# Fitting a helical minibinder to a bacterial nucleotidyltransferase domain protein

The surface this binder covers is mostly one helix and a neighboring strand of a bacterial nucleotidyltransferase domain-containing protein. Acidic side chains are scattered among hydrophobic ones, with loops at the edges. The 65-residue binder lays two helices against it.

Target sequence: MYNLVGNGYAKSRGPSGMYQHARNVLAQISESLREEFPAEIVTIRAFGSRVRGDHSGGSDFDVLVVVRKRMIPLEERIIDRFVEYEMSSGISFEPVIKSSESFEQEKRHGTLFYENVMNEGIPV

Starting binder: QELEEEIEEVEALYRALRRMRMMLKRIMKENGKNSEAIRFLIKEIKEPMKFLKFLIKKLLRRLRQ

Backbone model:
Amino acid sequence: MYNLVGNGYAKSRGPSGMYQHARNVLAQISESLREEFPAEIVTIRAFGSRVRGDHSGGSDFDVLVVVRKRMIPLEERIIDRFVEYEMSSGISFEPVIKSSESFEQEKRHGTLFYENVMNEGIPV
Amino acid sequence: QELEEEIEEVEALYRALRRMRMMLKRIMKENGKNSEAIRFLIKEIKEPMKFLKFLIKKLLRRLRQ
Repeated sequence: MYNLVGNGYAKSRGPSGMYQHARNVLAQISESLREEFPAEIVTIRAFGSRVRGDHSGGSDFDVLVVVRKRMIPLEERIIDRFVEYEMSSGISFEPVIKSSESFEQEKRHGTLFYENVMNEGIPV
Repeated sequence: QELEEEIEEVEALYRALRRMRMMLKRIMKENGKNSEAIRFLIKEIKEPMKFLKFLIKKLLRRLRQ
């Protein structure tokens, strides 16, 4: 709806101060997670409506976090790290945690999720 | 100080809801079958999460005055 301009990408608003602020905060989260869990973090990508520019006012920044193996203690610490940065920055993130195996299955099946994340997503 | 304690309490509640939502997503993926009910709960938890985040912002602004 908000992208009503012809074929191809709709008229996009240029990066806003909020978008760039969110990208900077996400970069800090990514660095922090990779520093603490270098053996576990495989990929971190921003995706979704905030990256495409067609979001509603209440939308979170969708973030894919691919880890080698899903483990509850690890996932809790990843969530806590996002919460910490959300509290200090005011940016709202929606982390989606997937194992390498699960993400590879998404690739093999050509799921819409995989295509959206890889085609429209931005590595962080 | 009392305001700081309130902020910490609300943040702890927000964090608990985030962890609960994460756990629901794990259950939905692992089971596959009861997706509709769990998907509904995952969505419904977002509203109190949004409220708590709004409240934290409001309390932080008061603290910084």

All structures and binding effects here are computed estimates, and confirming them would take experiments. Each variant is built from and compared with the parent, the best design up to that point.

## R to K at position 26, I to V at position 56

Q: What follows from one conservative substitution in each binder helix?

A: Predicted affinity is lower. In the parent, R26 forms a salt bridge with target E75 and I56 rests on target M87. The variant has no reliable modelled placement, so neither shorter side chain can be singled out.

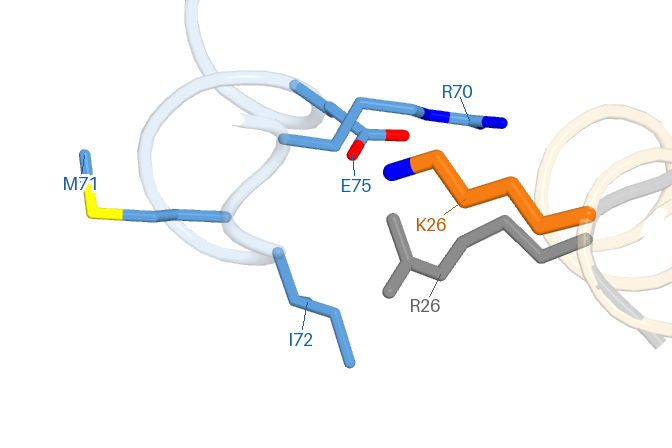
R to K at position 26, overlaid on the parent's pose near target R70, I72 and E75, with the old side chain gray, the new one orange and target residues blue. Dashes in these pictures mark polar contacts in a single prediction; the description keeps to bonds found in a majority of the models.

## K to I at position 46, L to I at position 60

Q: How do these isoleucines fare in the second helix?

A: The variant is expected to be a weaker binder, and its docking is uncertain. Isoleucine cannot reproduce K46's salt bridges to target D60 and E94, a possible cost. Binder L60 only grazes target M87 in the parent.

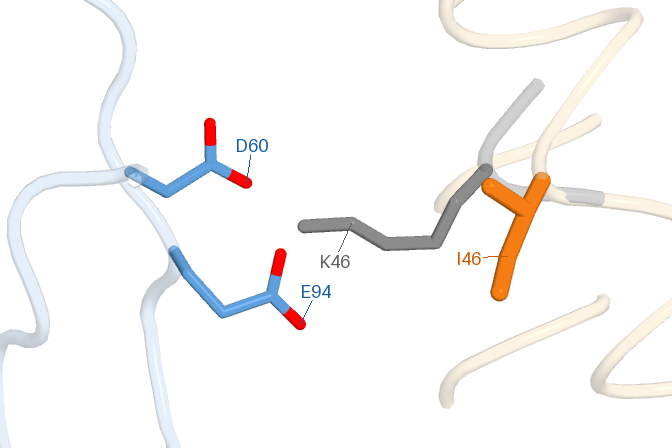
K to I at position 46, with target D60 and E94.

## R to P at position 21, K to L at position 50

Q: What happens when each helix gives up a positive charge?

A: Computed binding goes down, with no dependable pose. In the parent, R21 pairs with target E94, while K50 has no lasting partner. Proline removes that charge and may also disrupt the first helix.

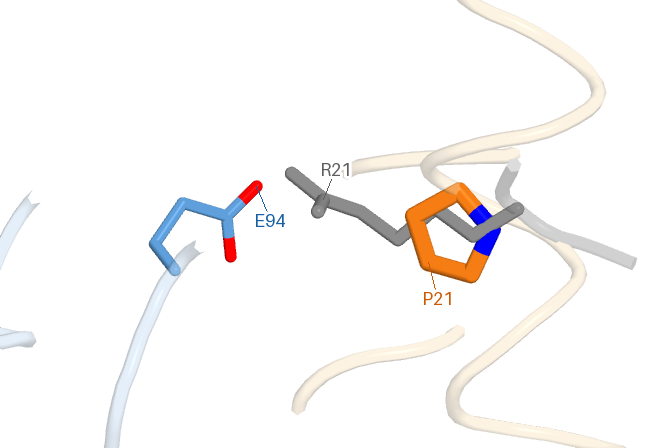
R to P at position 21, with target E94.

## Y to S at position 14, R to Y at position 21

Q: What if the first helix loses one tyrosine and gains another?

A: This variant is less likely to bind, by the model, and cannot be placed with confidence. The parent's Y14 covers target V83 and M87 and hydrogen-bonds to E86. Serine is probably too small for that role, and tyrosine at 21 cannot form the salt bridge with target E94.

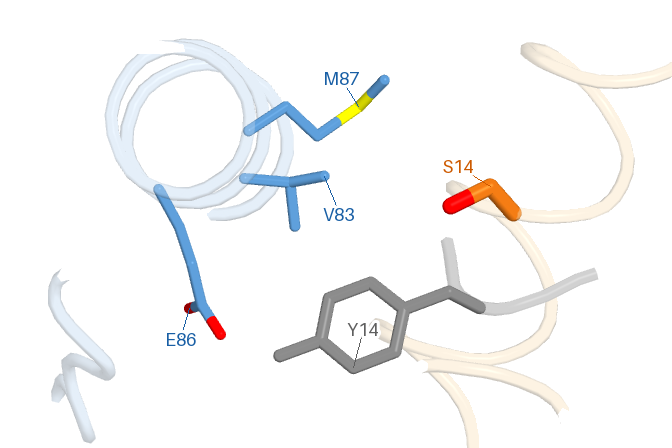
Y to S at position 14, with target V83, E86 and M87.

## Y to F at position 14, K to H at position 53

Q: How does the design respond to changing these neighbors of target E86?

A: The pair is expected to reduce affinity. Phenylalanine lacks the hydroxyl that Y14 offers E86. Histidine, shorter and usually neutral, may not replace K53's salt bridge to E86 or its hydrogen bond to target S92. The pose is too uncertain to check.

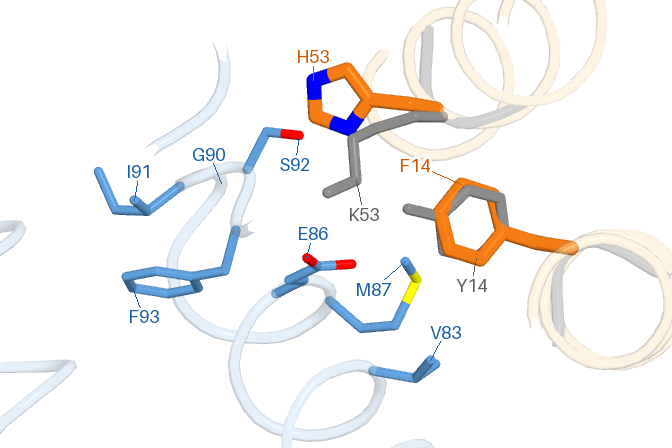
K to H at position 53 and Y to F at position 14, overlaid on the parent's pose near target V83, E86, M87 and S92.

## K to E at position 29

Q: What does a charge reversal late in the first helix do?

A: Predicted affinity is much higher. K29 hydrogen-bonds to target S102 but sits near the positive target residues R70 and K98. E29 instead forms a salt bridge with R70, apparently turning repulsion into attraction. This variant becomes the parent.

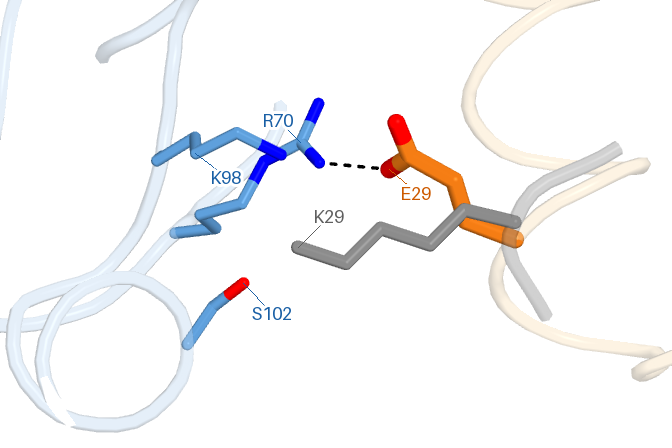
K to E at position 29, with target R70, K98 and S102.

## R to Q at position 19, M to Y at position 22

Q: How do an amide and an aromatic ring fare in the middle of the first helix?

A: Together they are expected to enhance affinity, and both carry forward. Q19 trades a salt bridge with target D80 for hydrogen bonds to D80 and the E76 backbone, and adds packing on I79. Y22 keeps methionine's contacts with target E75 and I79, reaches I97, and hydrogen-bonds to R70 and E75.

Elsewhere, binder R15 gains contact with target V83, and binder K53 loses its salt bridge to E86. The closer fit plausibly explains the gain, but the credit cannot be divided.

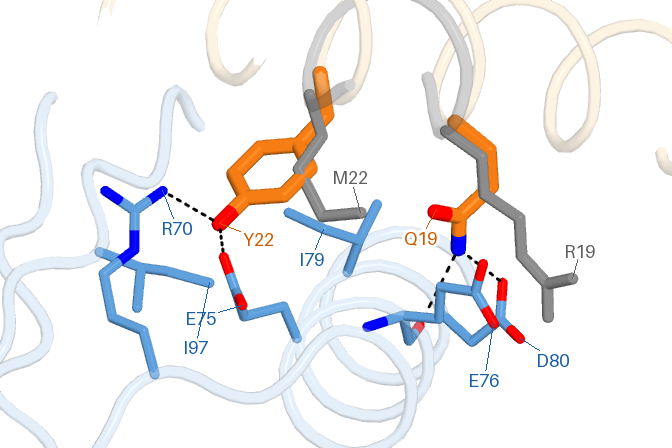
M to Y at position 22 and R to Q at position 19, with target R70, E75, E76, I79, D80 and I97.

## R to H at position 26

Q: What changes when histidine faces target R70?

A: Computed binding goes down sharply. Despite the nearby positive R70, R26 packs against target I72 and E75 and forms a salt bridge with E75. H26 loses these contacts and engages only R70, through packing and a hydrogen bond. Binder K53 regains its bridge to target E86, but arginine's reach and charge seem to matter more.

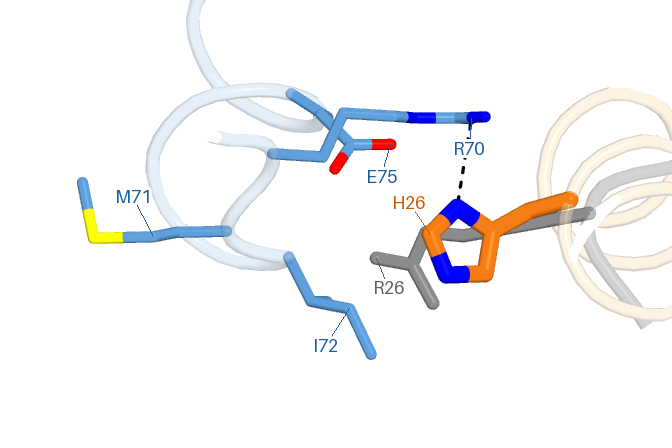
R to H at position 26, with target R70, I72 and E75.

## K to M at position 57

Q: What does methionine do late in the second helix?

A: Predicted affinity is about the same. K57 has no consistent partner, while M57 lies against target M87 and G90. The added contact brings no clear benefit, and the parent stays.

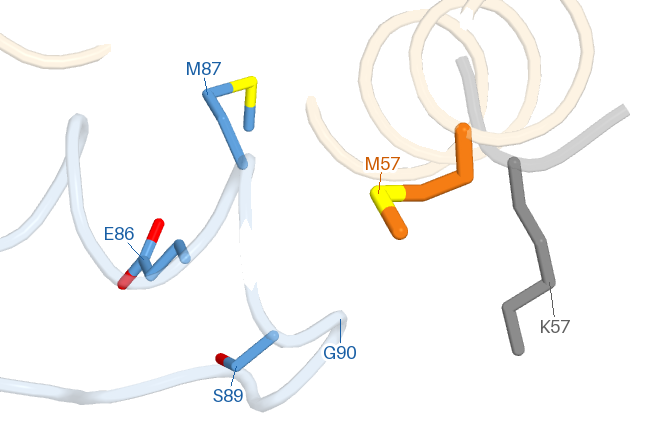
K to M at position 57, with target M87 and G90.

## R to G at position 15

Q: What if this first-helix position has no side chain?

A: Computed binding hardly changes. R15 packs on target D80 and V83 and forms a salt bridge with D80, whereas glycine only brushes V83. Those contacts seem dispensable, though the parent keeps its arginine.

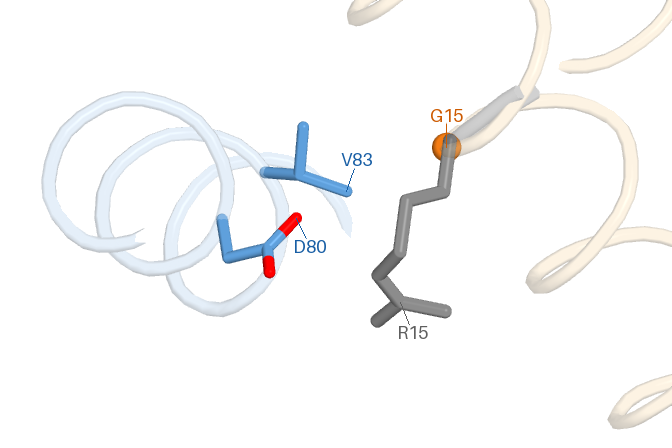
R to G at position 15, with target D80 and V83.

## K to L at position 53

Q: How does a hydrophobic side chain fare where the second helix meets the target's strand?

A: The variant is expected to be a stronger binder. K53 touches target G90 and hydrogen-bonds to S92 and the I91 backbone. L53 gives up those bonds and nestles against E86, G90 and S92, perhaps covering the patch without the cost of burying a charge. It joins the parent.

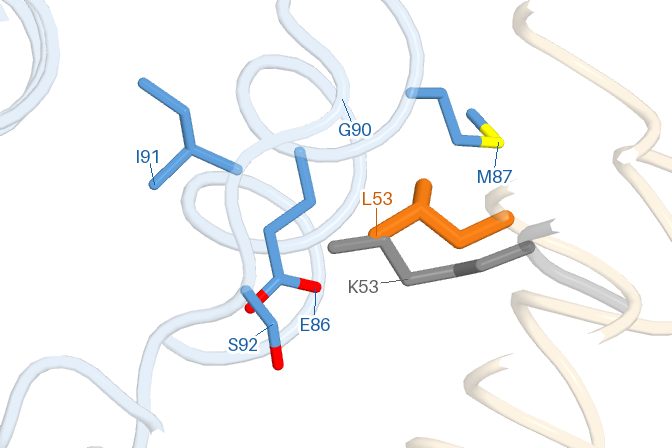
K to L at position 53, with target E86, G90, I91 and S92.

## L to V at position 53

Q: What about a smaller hydrophobic residue in the same place?

A: Predicted affinity is lower. Leucine spans target E86, G90 and S92, but valine only skims G90. The position appears to need reach as well as hydrophobicity.

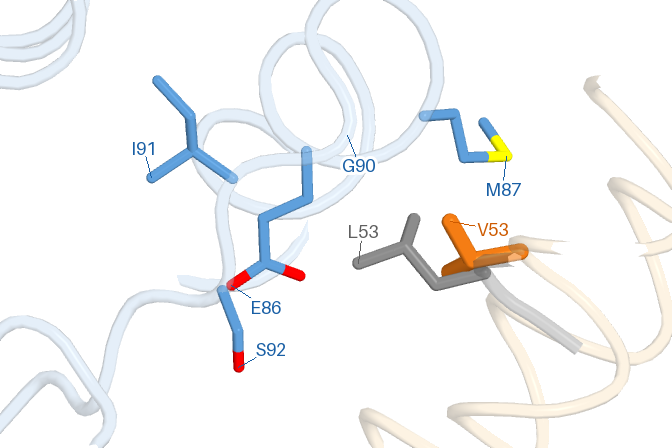
L to V at position 53, with target E86, G90 and S92.

## E to P at position 29, L to A at position 53

Q: How do proline in the first helix and alanine in the second work together?

A: The design is far less likely to bind, by the model. P29 loses the salt bridge to target R70, and A53 loses the packing on E86, G90 and S92. Neither finds a stable partner, and either could contribute to the drop.

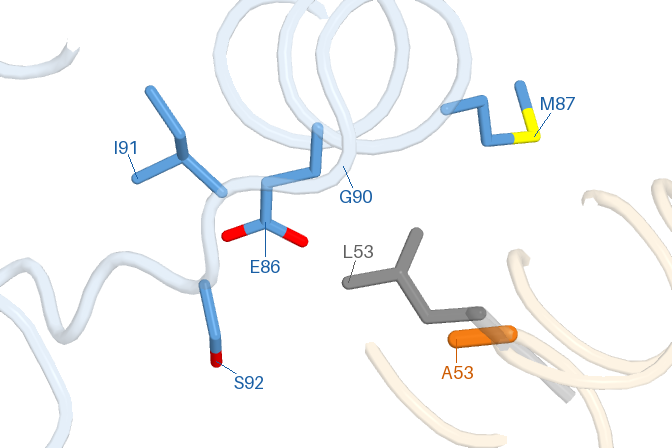
L to A at position 53, with target E86, G90 and S92.

## R to K at position 18, K to M at position 57

Q: What happens when methionine at 57 is paired with lysine in the first helix?

A: Computed binding goes up, and both substitutions carry forward. Like arginine, K18 packs on target V83, pairs with E86 and hydrogen-bonds to the F93 backbone. M57 replaces an unengaged lysine and lies along target S88, S89 and G90. Binder R15 gains packing on target D80, while L53 loses touch with E86.

Methionine alone made little difference in an earlier parent, so these contacts leave the source of the gain unsettled.

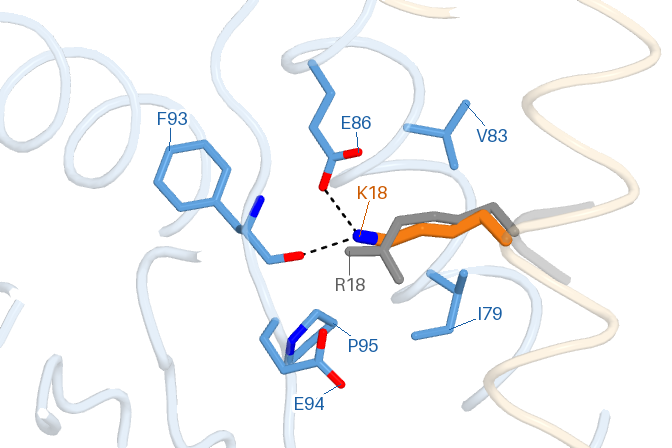
R to K at position 18, with target V83, E86 and F93.

## R to N at position 15, K to E at position 46

Q: What follows from neutralizing one positive charge and reversing another?

A: The variant is expected to be a weaker binder. N15 still touches target V83, but its salt bridge to D80 becomes a hydrogen bond. E46 loses lysine's bridge to target D60, which binder R21 picks up. Binder K18 adds packing on target I79 and E86, and M57 leaves S88.

Since position 15 tolerated glycine, placing an acid near D60 is the likelier cause, though it is not tested alone.

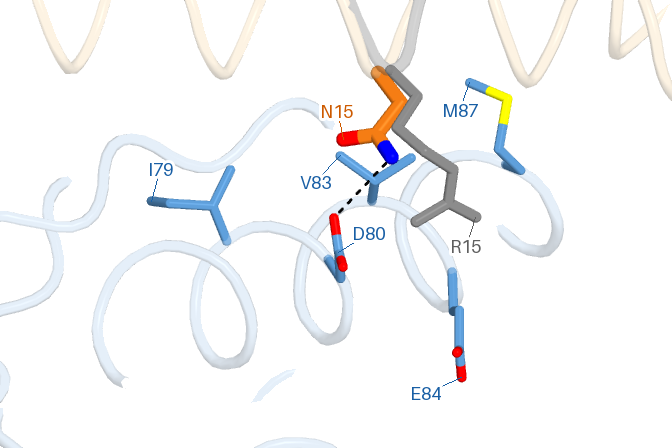
R to N at position 15, with target D80 and V83.

## K to T at position 50

Q: What does threonine do in the middle of the second helix?

A: Predicted affinity is essentially unchanged, and the parent stays. K50 makes only glancing contact with target G58, and T50 has no regular partner, so little seems at stake. Binder K46 adds a hydrogen bond to target S92.

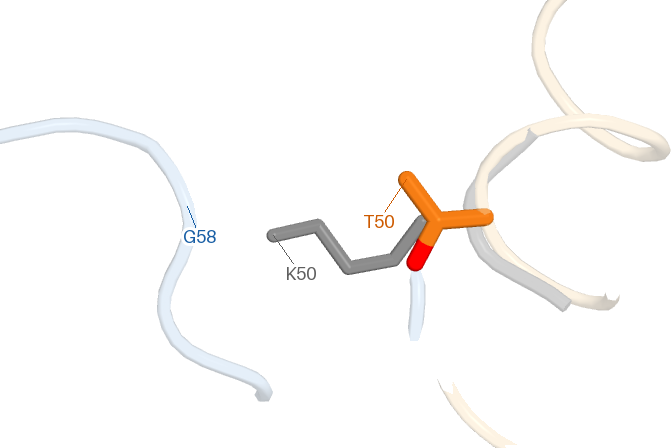
K to T at position 50, with target G58.

## E to K at position 11, E to F at position 29

Q: What if the first helix loses a glutamate at each end of its contact face?

A: The variant is about as likely to bind, by the model, and is not adopted. K11 rests on target M87 as glutamate does. F29 loses the salt bridge to target R70, but binder E30 takes it over, which may explain the tolerance. Binder R26 also gains packing on R70, while Y22 loses its hydrogen bond there.

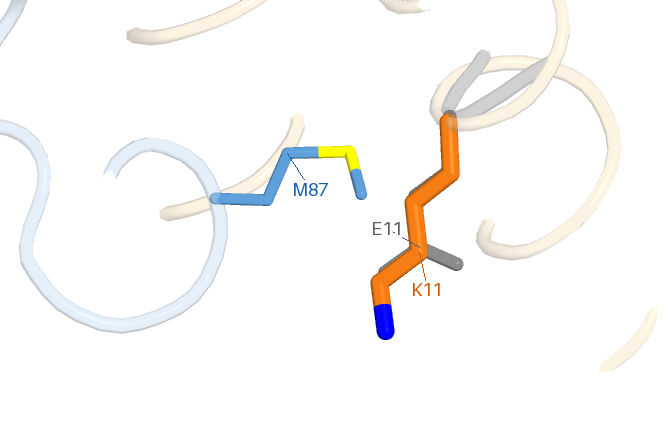
E to K at position 11, with target M87.

## R to Q at position 15, K to S at position 18

Q: How do neutral polar residues fare facing the target's helix?

A: They are expected to reduce affinity greatly. Q15 holds only a hydrogen bond to target D80. S18 loses lysine's links to target E86 and F93 and scarcely reaches I79 and V83. The binder shifts, with M23 leaving target I72 and L53 leaving S92. Given the tolerance for glycine at 15, losing K18 is the more plausible cause, though the substitutions come together.

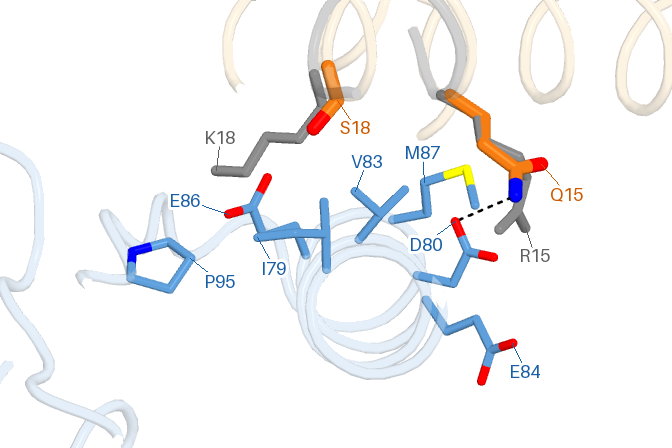
R to Q at position 15 and K to S at position 18, with target I79, D80, V83 and E86.

## The resulting design

The best design carries K18, Q19, Y22, E29, L53 and M57. Its predicted affinity is much higher than that of the starting binder, and its interface is modelled with confidence.

Final binder: QELEEEIEEVEALYRALKQMRYMLKRIMEENGKNSEAIRFLIKEIKEPMKFLLFLIMKLLRRLRQ

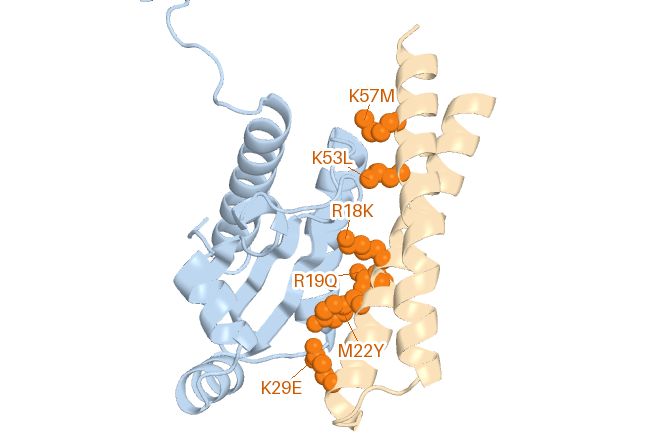
The final complex, with the target pale blue, the binder pale orange and side chains that differ from the start as orange spheres.

## What this target wants from a binder

The predictions favor charges matched to their local partners. On the first helix, that means an acid within reach of target R70, arginine at 26 for target E75, and a long positive side chain at 18 for target E86 and the F93 backbone. Binder R21 and K46, facing target E94 and D60, also look worth keeping, though they are only ever changed alongside other positions.

Packing completes the modelled interface. Binder Y14 covers target V83 and M87, and the Q19 and Y22 pair combines hydrogen bonds with contact around target I79. On the second helix, the predictions favor leucine at 53 against target G90 and S92, with M57 a less certain contributor. Positions 11, 15 and 50 appear more forgiving.

The model argues against lysine at 29, histidine at 26 and valine at 53. Paired substitutions also suggest avoiding small residues at 14, 18 and 53, an acid at 46, and proline within the first helix.